Scientist: The target is an archaeal GxxExxY protein, with this sequence: MAEHDLYPDIKVWLEKYLRDKYKGYQIETTFETHKRALDMVLRERNIRLEEAIDLSIKIDILGILKRKEAIRLVFIEVKDKPLTLKDLGQLWGYTQLINPLESFLLSSSGLGSLSHILNVLKREDLLRYGRKMERFMKVAKWDIKRKCIDYSTLVPKL

The starting minibinder is: SGLTPAEKNARFNEYLLQAMEILLALLQLIANDIADPKAIKRLRKQHNGVMAKMKKVSGDDKEGQGHVKLYKAVHKKFMRMLQEIKDAQ

Computed backbone of the complex, before any changes:
Amino acid sequence: MAEHDLYPDIKVWLEKYLRDKYKGYQIETTFETHKRALDMVLRERNIRLEEAIDLSIKIDILGILKRKEAIRLVFIEVKDKPLTLKDLGQLWGYTQLINPLESFLLSSSGLGSLSHILNVLKREDLLRYGRKMERFMKVAKWDIKRKCIDYSTLVPKL
Amino acid sequence: SGLTPAEKNARFNEYLLQAMEILLALLQLIANDIADPKAIKRLRKQHNGVMAKMKKVSGDDKEGQGHVKLYKAVHKKFMRMLQEIKDAQ
């Protein structure tokens, strides 16, 4: 199954996840940002995000949460192969730069060699982000059949 | 360099981890409101050294182009954080 074949089901999952977790927000999810720059997609929605201007950032699946004047973003990167440190590094760079509300790295094939770094070498600290380092990126296997995250694989643990 | 593609990739991963650790150290200083000029200068020197190493092991093929994109994103964040420290003075 090609990587982009996963996007519709992950988008649907994300929309339900955000609606359940963030009451009172208008929720939009999209995978337009897979091929189009984040800045362009946001501008079409009259959203100006200083950190994203002129960066040509592409995100596989984007969540947008709106409440009055508040805008929050959610990033998902999707792989169909076992994860590596390089896969984390790509999303990690965008996450540190933009500071989204949540950031997910998902693979239908599981955590691969990245599991060794995070779980065996105890490097969950690499997942930290936010102004006070208060947030964590989330890394997990995507369960194709159940159309949700495999929470037994989730790093960091809840 | 004389390295095989697999050896270049392994070296890149090692340097990527170092680059992430250096940036996290800088971010932690900022998060704690610590403006230690000597620590910041040391981290900048370390960061620049690791960027040079990552460049040396990034080939011209499709994988190497991905490596270049990756370390440039890390570098951009590092430089933005230095600018935020400068702007806060």
């Amino acid at each position: 199954m090609a990587e982009h074949d996963l996007y519709p089901d992950i988008k649907v999952w994300l929309e339900k996840y955000l609606r359940d977790k963030y009451k009172g927000y208008q929720i939009e999810t999209t995978f337009e940002t897979h091929k189009r720059a984040l800045d362009m997609v946001l501008r079409e929605r009259n959203i100006r995000l200083e950190e994203a201007i002129d960066l040509s950032i592409k995100i596989d699946i984007l969540g947008i949460l709106k409440r009055k004047e508040a805008i929050r973003l959610v990033f998902i990167e999707v792989k169909d192969k076992p994860l590596t440190l390089k896969d984390l590094g790509q999303l990690w760079g965008y996450t540190q730069l933009i500071n989204p509300l949540e950031s997910f790295l998902l693979s239908s094939s599981g955590l691969g060699s990245l599991s060794h770094i995070l779980n065996v070498l105890k490097r969950e600290d690499l997942l930290r982000y936010g102004r006070k380092m208060e947030r964590f990126m989330k890394v997990a296997k995507w369960d194709i059949k159940r159309k949700c995250i495999d929470y037994s694989t989730l790093v960091p643990k809840l | 360099s004389g390295l095989t593609p697999a050896e270049k990739n392994a070296r890149f991963n090692e340097y990527l981890l170092q680059a992430m650790e250096i940036l996290l150290a800088l971010l932690q200083l900022i998060a704690n409101d610590i403006a230690d000029p000597k620590a910041i200068k040391r981290l900048r020197k370390q960061h620049n050294g690791v960027m040079a190493k990552m460049k040396k092991v990034s080939g011209d093929d499709k994988e190497g182009q991905g490596h270049v994109k990756l370390y440039k994103a890390v570098h951009k964040k590092f430089m933005r954080m230095l600018q935020e420290i400068k702007d806060a003075q």

All structures and outcomes here are computed, not measured in an assay.

Binder Leu23, in helix 1, packs against target Trp92. Is it correct to say that L23W outperforms the starting design?

Colleague: Correct, it is predicted to bind far better and becomes the template. Trp23 still meets Trp92, perhaps offering it a broader surface, though contacts elsewhere also rearrange.

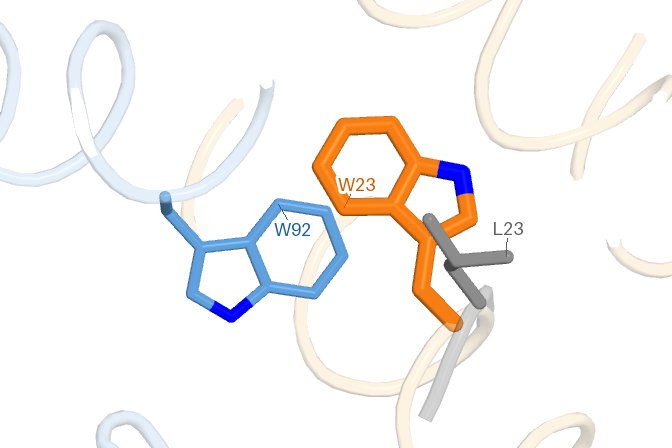
L23W beside target Trp92, with the old side chain gray, the new one orange and the target blue. These views use one predicted model apiece and draw its polar contacts as dashes; the description keeps to bonds found in a majority of the models.

Scientist: Leu70, in helix 3, rests on target Gln90, Gly93 and Tyr94. True or false: L70S binds about as well as the template?

Colleague: False, predicted binding is far worse. Ser70 holds no lasting contact and the binder shifts. Serine is probably too small and polar to cover that patch.

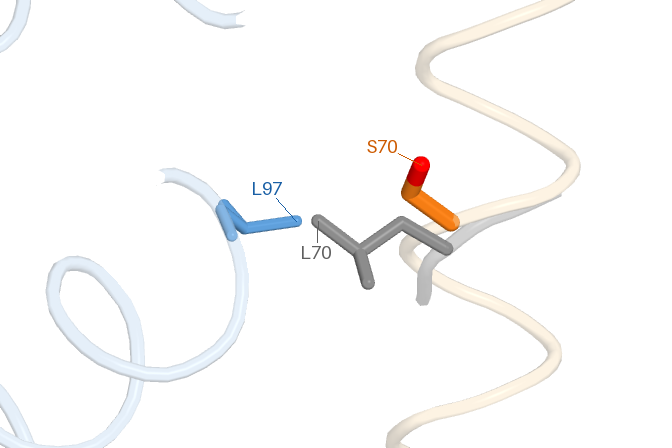
L70S near target Leu97, with the old binder laid onto the new pose.

Scientist: Trp23 touches target Trp92, loop residue Asp33 pairs with target Arg131 and Lys132, and Tyr71 hydrogen-bonds to the target's Gly89 backbone. How would W23L, D33E and Y71E fare together?

Colleague: Likely better, and this becomes the template. Leu23 keeps Trp92, Glu33 pairs with Lys132 alone, and Glu71 only grazes Trp92. These contacts don't explain the gain.

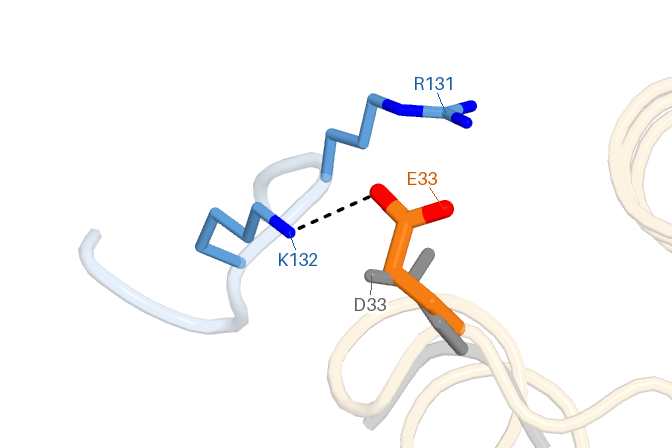
D33E with target Arg131 and Lys132.

Scientist: Leu24 packs against target Trp92 and Leu126, Leu27 against Met133, and His67 against Lys86, Gly89 and Gln90. Do L24M, L27A and H67F improve recognition?

Colleague: No, predicted recognition is about the same, so the template stays. All three keep their partners, and Met24 also reaches target Arg128 and Met133. The swaps may be tolerated individually or offset one another.

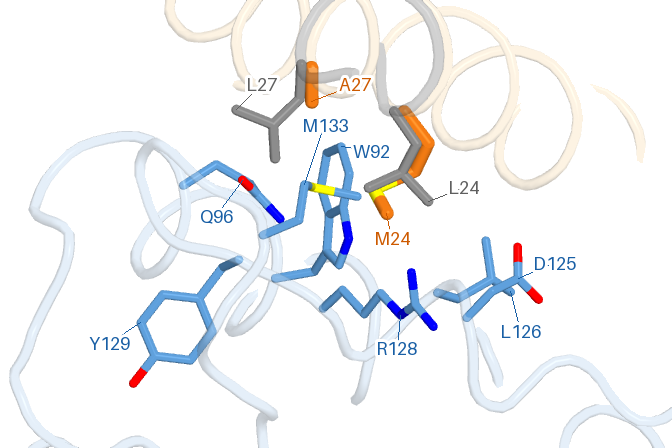
L24M and L27A amid target residues including Trp92, Leu126 and Met133.

Scientist: Gln28 lies against target Met133. Is binding worse or better with Q28K?

Colleague: Neither, by prediction. Lys28 lies there too, suggesting that either long side chain can supply this contact.

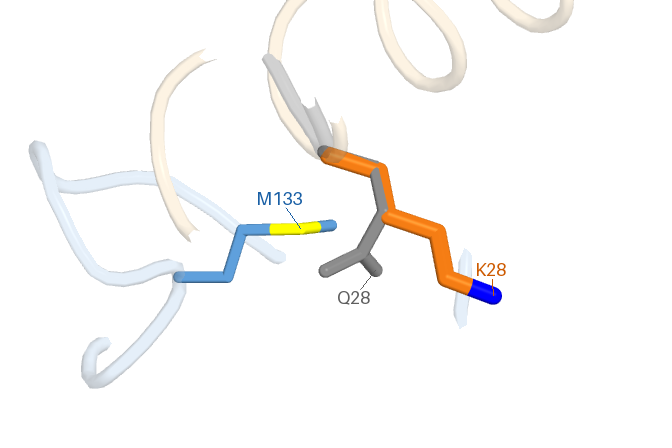
Q28K beside target Met133.

Scientist: Leu23 sits on target Trp92 again. Hypothetically, would L23W make the current template worse or better?

Colleague: Worse, in the prediction. Trp23 meets Trp92, but binder Leu24 loses it, and Glu21 and Ile30 lose packing against target Arg123 and Arg131. The same mutation helped alongside Asp33 and Tyr71, so its value apparently depends on the surrounding binder.

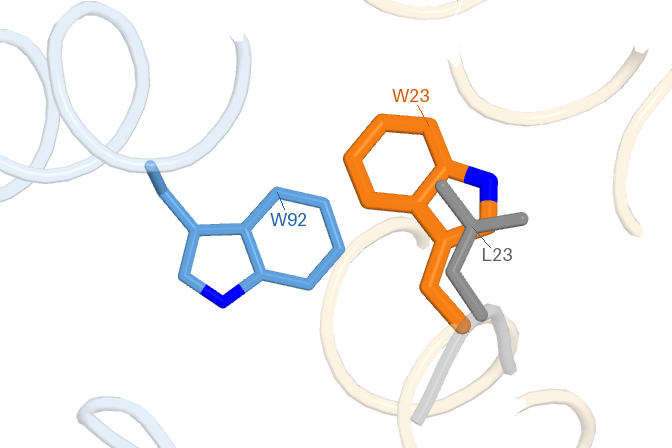
L23W next to target Trp92.

Scientist: Asn9 hydrogen-bonds to target Lys86, Ala31 contacts Lys132 and Met133, and Glu71 grazes Trp92. Is it correct that N9Y, A31V and E71K together outperform the template?

Colleague: Incorrect, they are predicted to do far worse. No reliable binding arrangement emerges, so there are no new contacts to interpret, and no one mutation can be blamed.

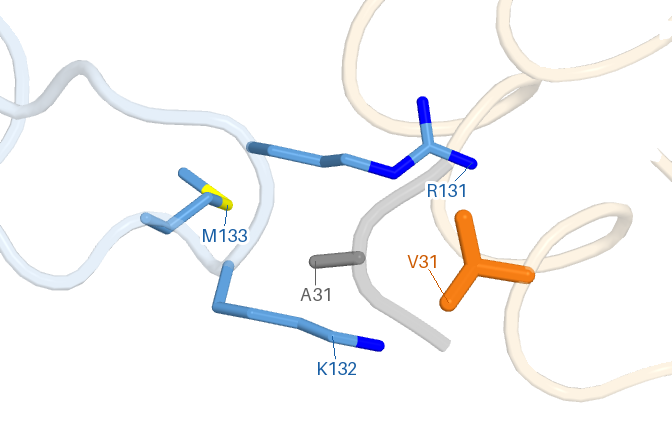
A31V with target Arg131, Lys132 and Met133, the variant laid onto the earlier design's pose.

Scientist: Ile30 packs against target Arg131. I claim I30K binds about as well as the template. True or false?

Colleague: False, modelled binding is far worse. Lys30 finds no stable partner, and binder Ala31 loses its backbone hydrogen bond to target Lys132. A positive charge plausibly suits this arginine- and lysine-bearing loop poorly.

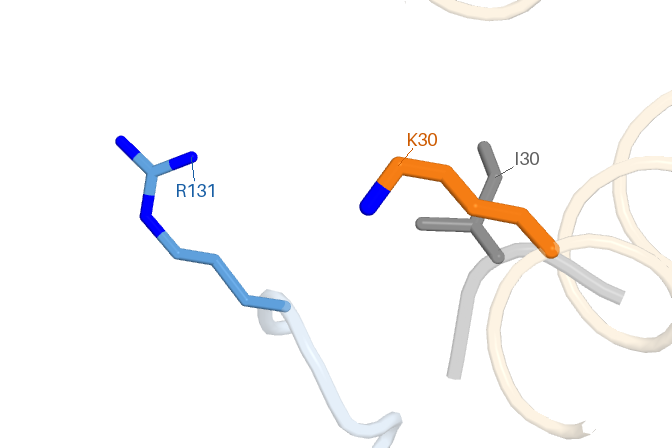
I30K near target Arg131.

Scientist: Were Leu23, on target Trp92, changed by L23Q, how would the binder fare?

Colleague: Likely on par with the template. Gln23 still packs against Trp92, so a medium-sized polar side chain seems to serve as well as leucine.

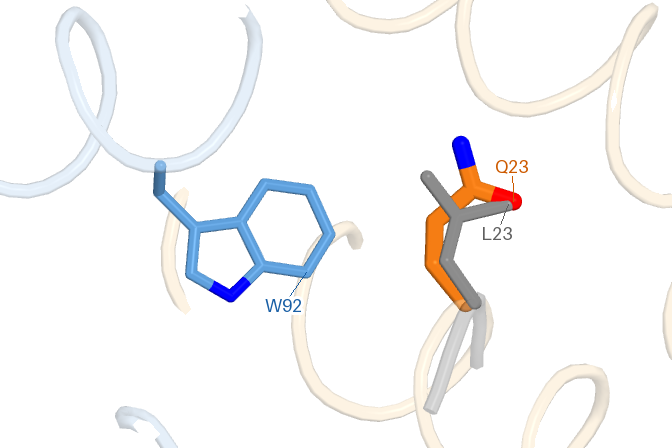
L23Q beside target Trp92.

Scientist: Lys77, in helix 3, hydrogen-bonds to the backbone of target Gln96 and Leu97. Does K77R improve recognition?

Colleague: No, computed recognition is essentially unaffected. Arg77 keeps the Leu97 bond, loses the Gln96 one and gains a salt bridge to target Glu51, possibly an even trade.

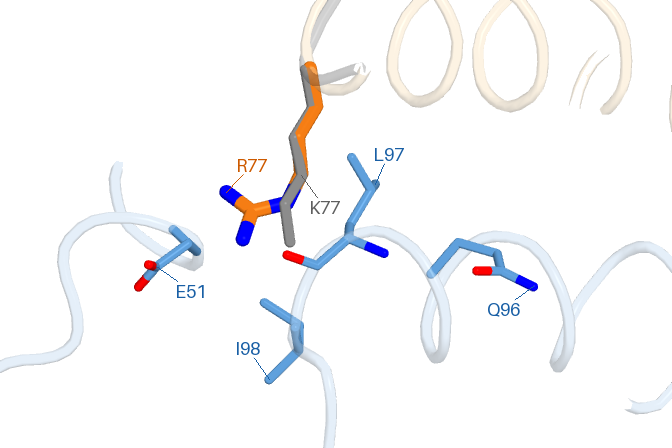
K77R with target Glu51, Gln96, Leu97 and Ile98.

Scientist: Leu16 packs against target Leu85 and Lys86, Glu71 brushes Trp92, and Lys77 holds the backbone at Gln96 and Leu97. Is binding worse or better with L16F, E71K and K77S?

Colleague: Far worse, as predicted, with no dependable pose. Both variants carrying Lys71 end this way, which makes the charge reversal suspect, but each has other mutations too.

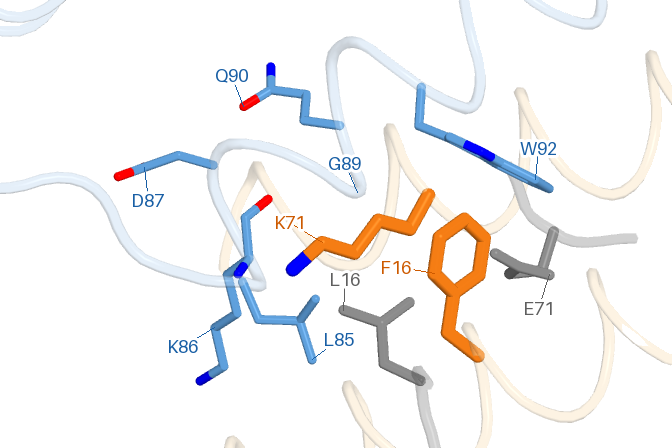
L16F and E71K near target Leu85, Lys86 and Trp92, the variant laid onto the earlier design's pose.

Scientist: Leu70 covers target Gln90, Gly93 and Tyr94, Val74 covers Gly93, Gln96 and Leu97, and Lys77 bonds to the backbone there. Would L70Y, V74Y and K77L make the binder worse or better?

Colleague: Far worse, in the model. The binder sits differently, with Tyr70 over at target Glu51, Ile53 and Leu55. Tyr74 scarcely reaches Leu97, and Leu77 merely packs against Gln96. Two tyrosines may be too bulky here, and leucine's side chain cannot hydrogen-bond.

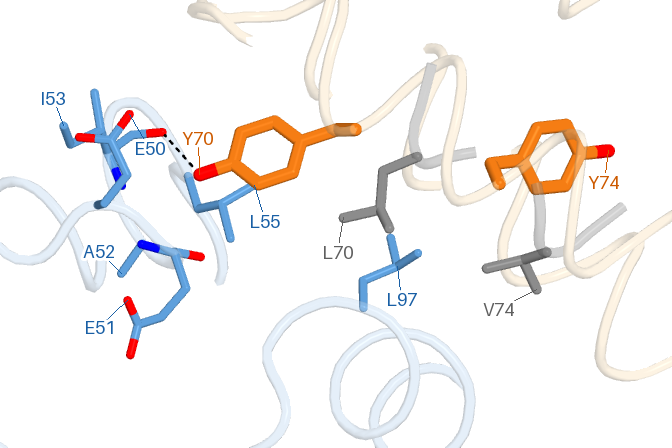
L70Y and V74Y with target Glu51, Ile53, Leu55 and Leu97, the old binder laid onto the new pose.

Scientist: Leu24 sits on target Trp92 and Leu126, Ala31 on Lys132 and Met133, and Glu33 pairs with Lys132. Is it correct that L24N, A31W and E33D together beat the template?

Colleague: Incorrect, the variant is expected to underperform. Trp31 keeps the same partners and Asp33 switches to target Arg131, but Asn24 only skims its neighbors. Lost hydrophobic packing is a plausible cause, though not isolated.

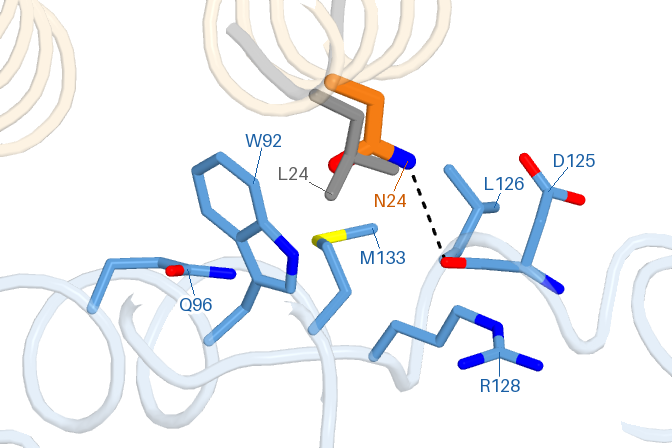
L24N among target residues including Trp92, Asp125 and Leu126.

Scientist: Met20 packs against target Leu88, Trp92 and Leu126, Glu21 pairs with Arg123, and Leu24 touches Trp92 and Leu126. True or false: M20K, E21D and L24E leave binding about equal?

Colleague: False, predicted binding is worse. Lys20 touches target Gly89 and Trp92 but loses both leucines. Asp21 and Glu24 pair with Arg123, yet lie near the like-charged target Asp125. Repulsion and lost packing probably outweigh the extra salt bridge.

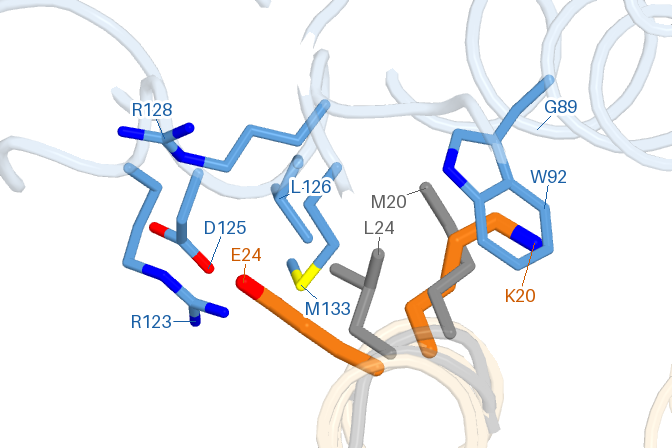
L24E and M20K with target residues including Trp92, Arg123, Asp125 and Leu126.

Scientist: Asn9 bonds to target Lys86, Lys77 to the Gln96 and Leu97 backbone, and Phe78 packs against Gln96. How would N9A, K77M and F78S fare?

Colleague: Likely far worse. The binder shifts, with Ala9 barely reaching target Asp54 and Ser78 lacking a consistent partner. Met77 packs against Trp92, Gln96 and Leu97 without hydrogen bonds. Several anchors disappear at once, which may explain the movement.

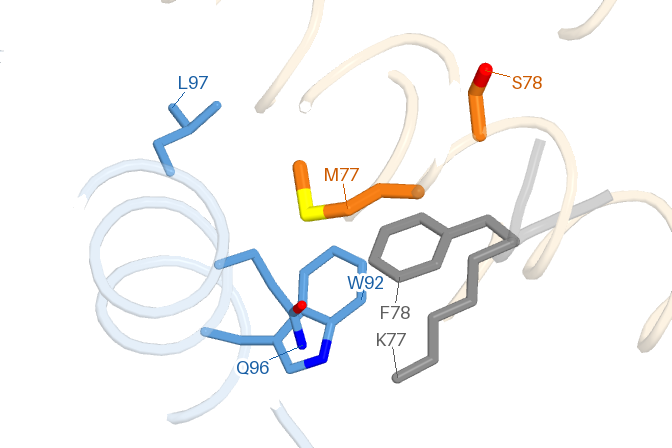
K77M and F78S with target Trp92, Gln96 and Leu97, the old binder laid onto the new pose.

Scientist: Glu33 forms a salt bridge with target Lys132. Does E33D alone improve recognition?

Colleague: No, predicted recognition is about the same. Asp33 pairs with both Arg131 and Lys132, so either acid seems adequate.

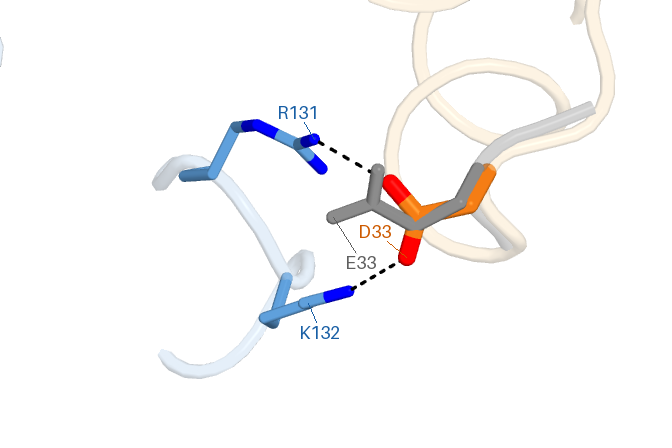
E33D with target Arg131 and Lys132.

Scientist: Which design comes out best?

Colleague: The template carrying D33E and Y71E, predicted to bind far better than the start: SGLTPAEKNARFNEYLLQAMEILLALLQLIANEIADPKAIKRLRKQHNGVMAKMKKVSGDDKEGQGHVKLEKAVHKKFMRMLQEIKDAQ

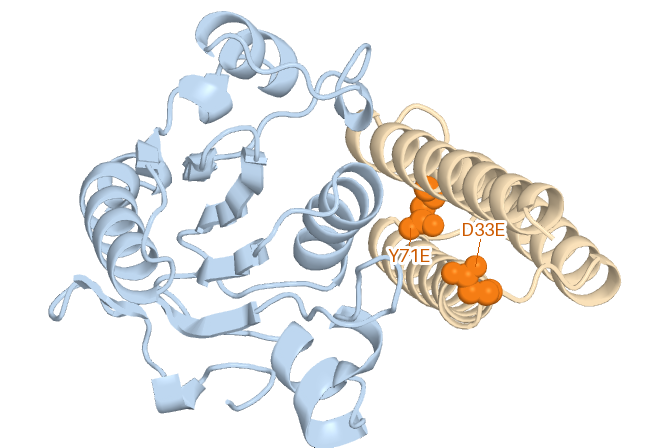
The final complex, target pale blue and binder pale orange, with side chains that differ from the start as orange spheres.

Scientist: What does this target want from a binder?

Colleague: The predictions favor Glu71 over the original tyrosine. Since restoring Asp33 changes little, Y71E appears to carry the gain, although its slight contact doesn't explain why.

On helix 1, they favor hydrophobic side chains at 20 and 24 against target Trp92 and Leu126, and isoleucine at 30 against Arg131, followed by either acid at 33. Position 23 accepts leucine or glutamine, while tryptophan depends on context. On helix 3, they favor leucine at 70 and lysine or arginine at 77, bonding to the target backbone at Leu97.

They disfavor serine at 70 and lysine at 30. Less certainly, because these come only in combinations, they disfavor lysine at 71, polar residues at 20 and 24, tyrosines at 70 and 74, and giving up the positive side chain at 77.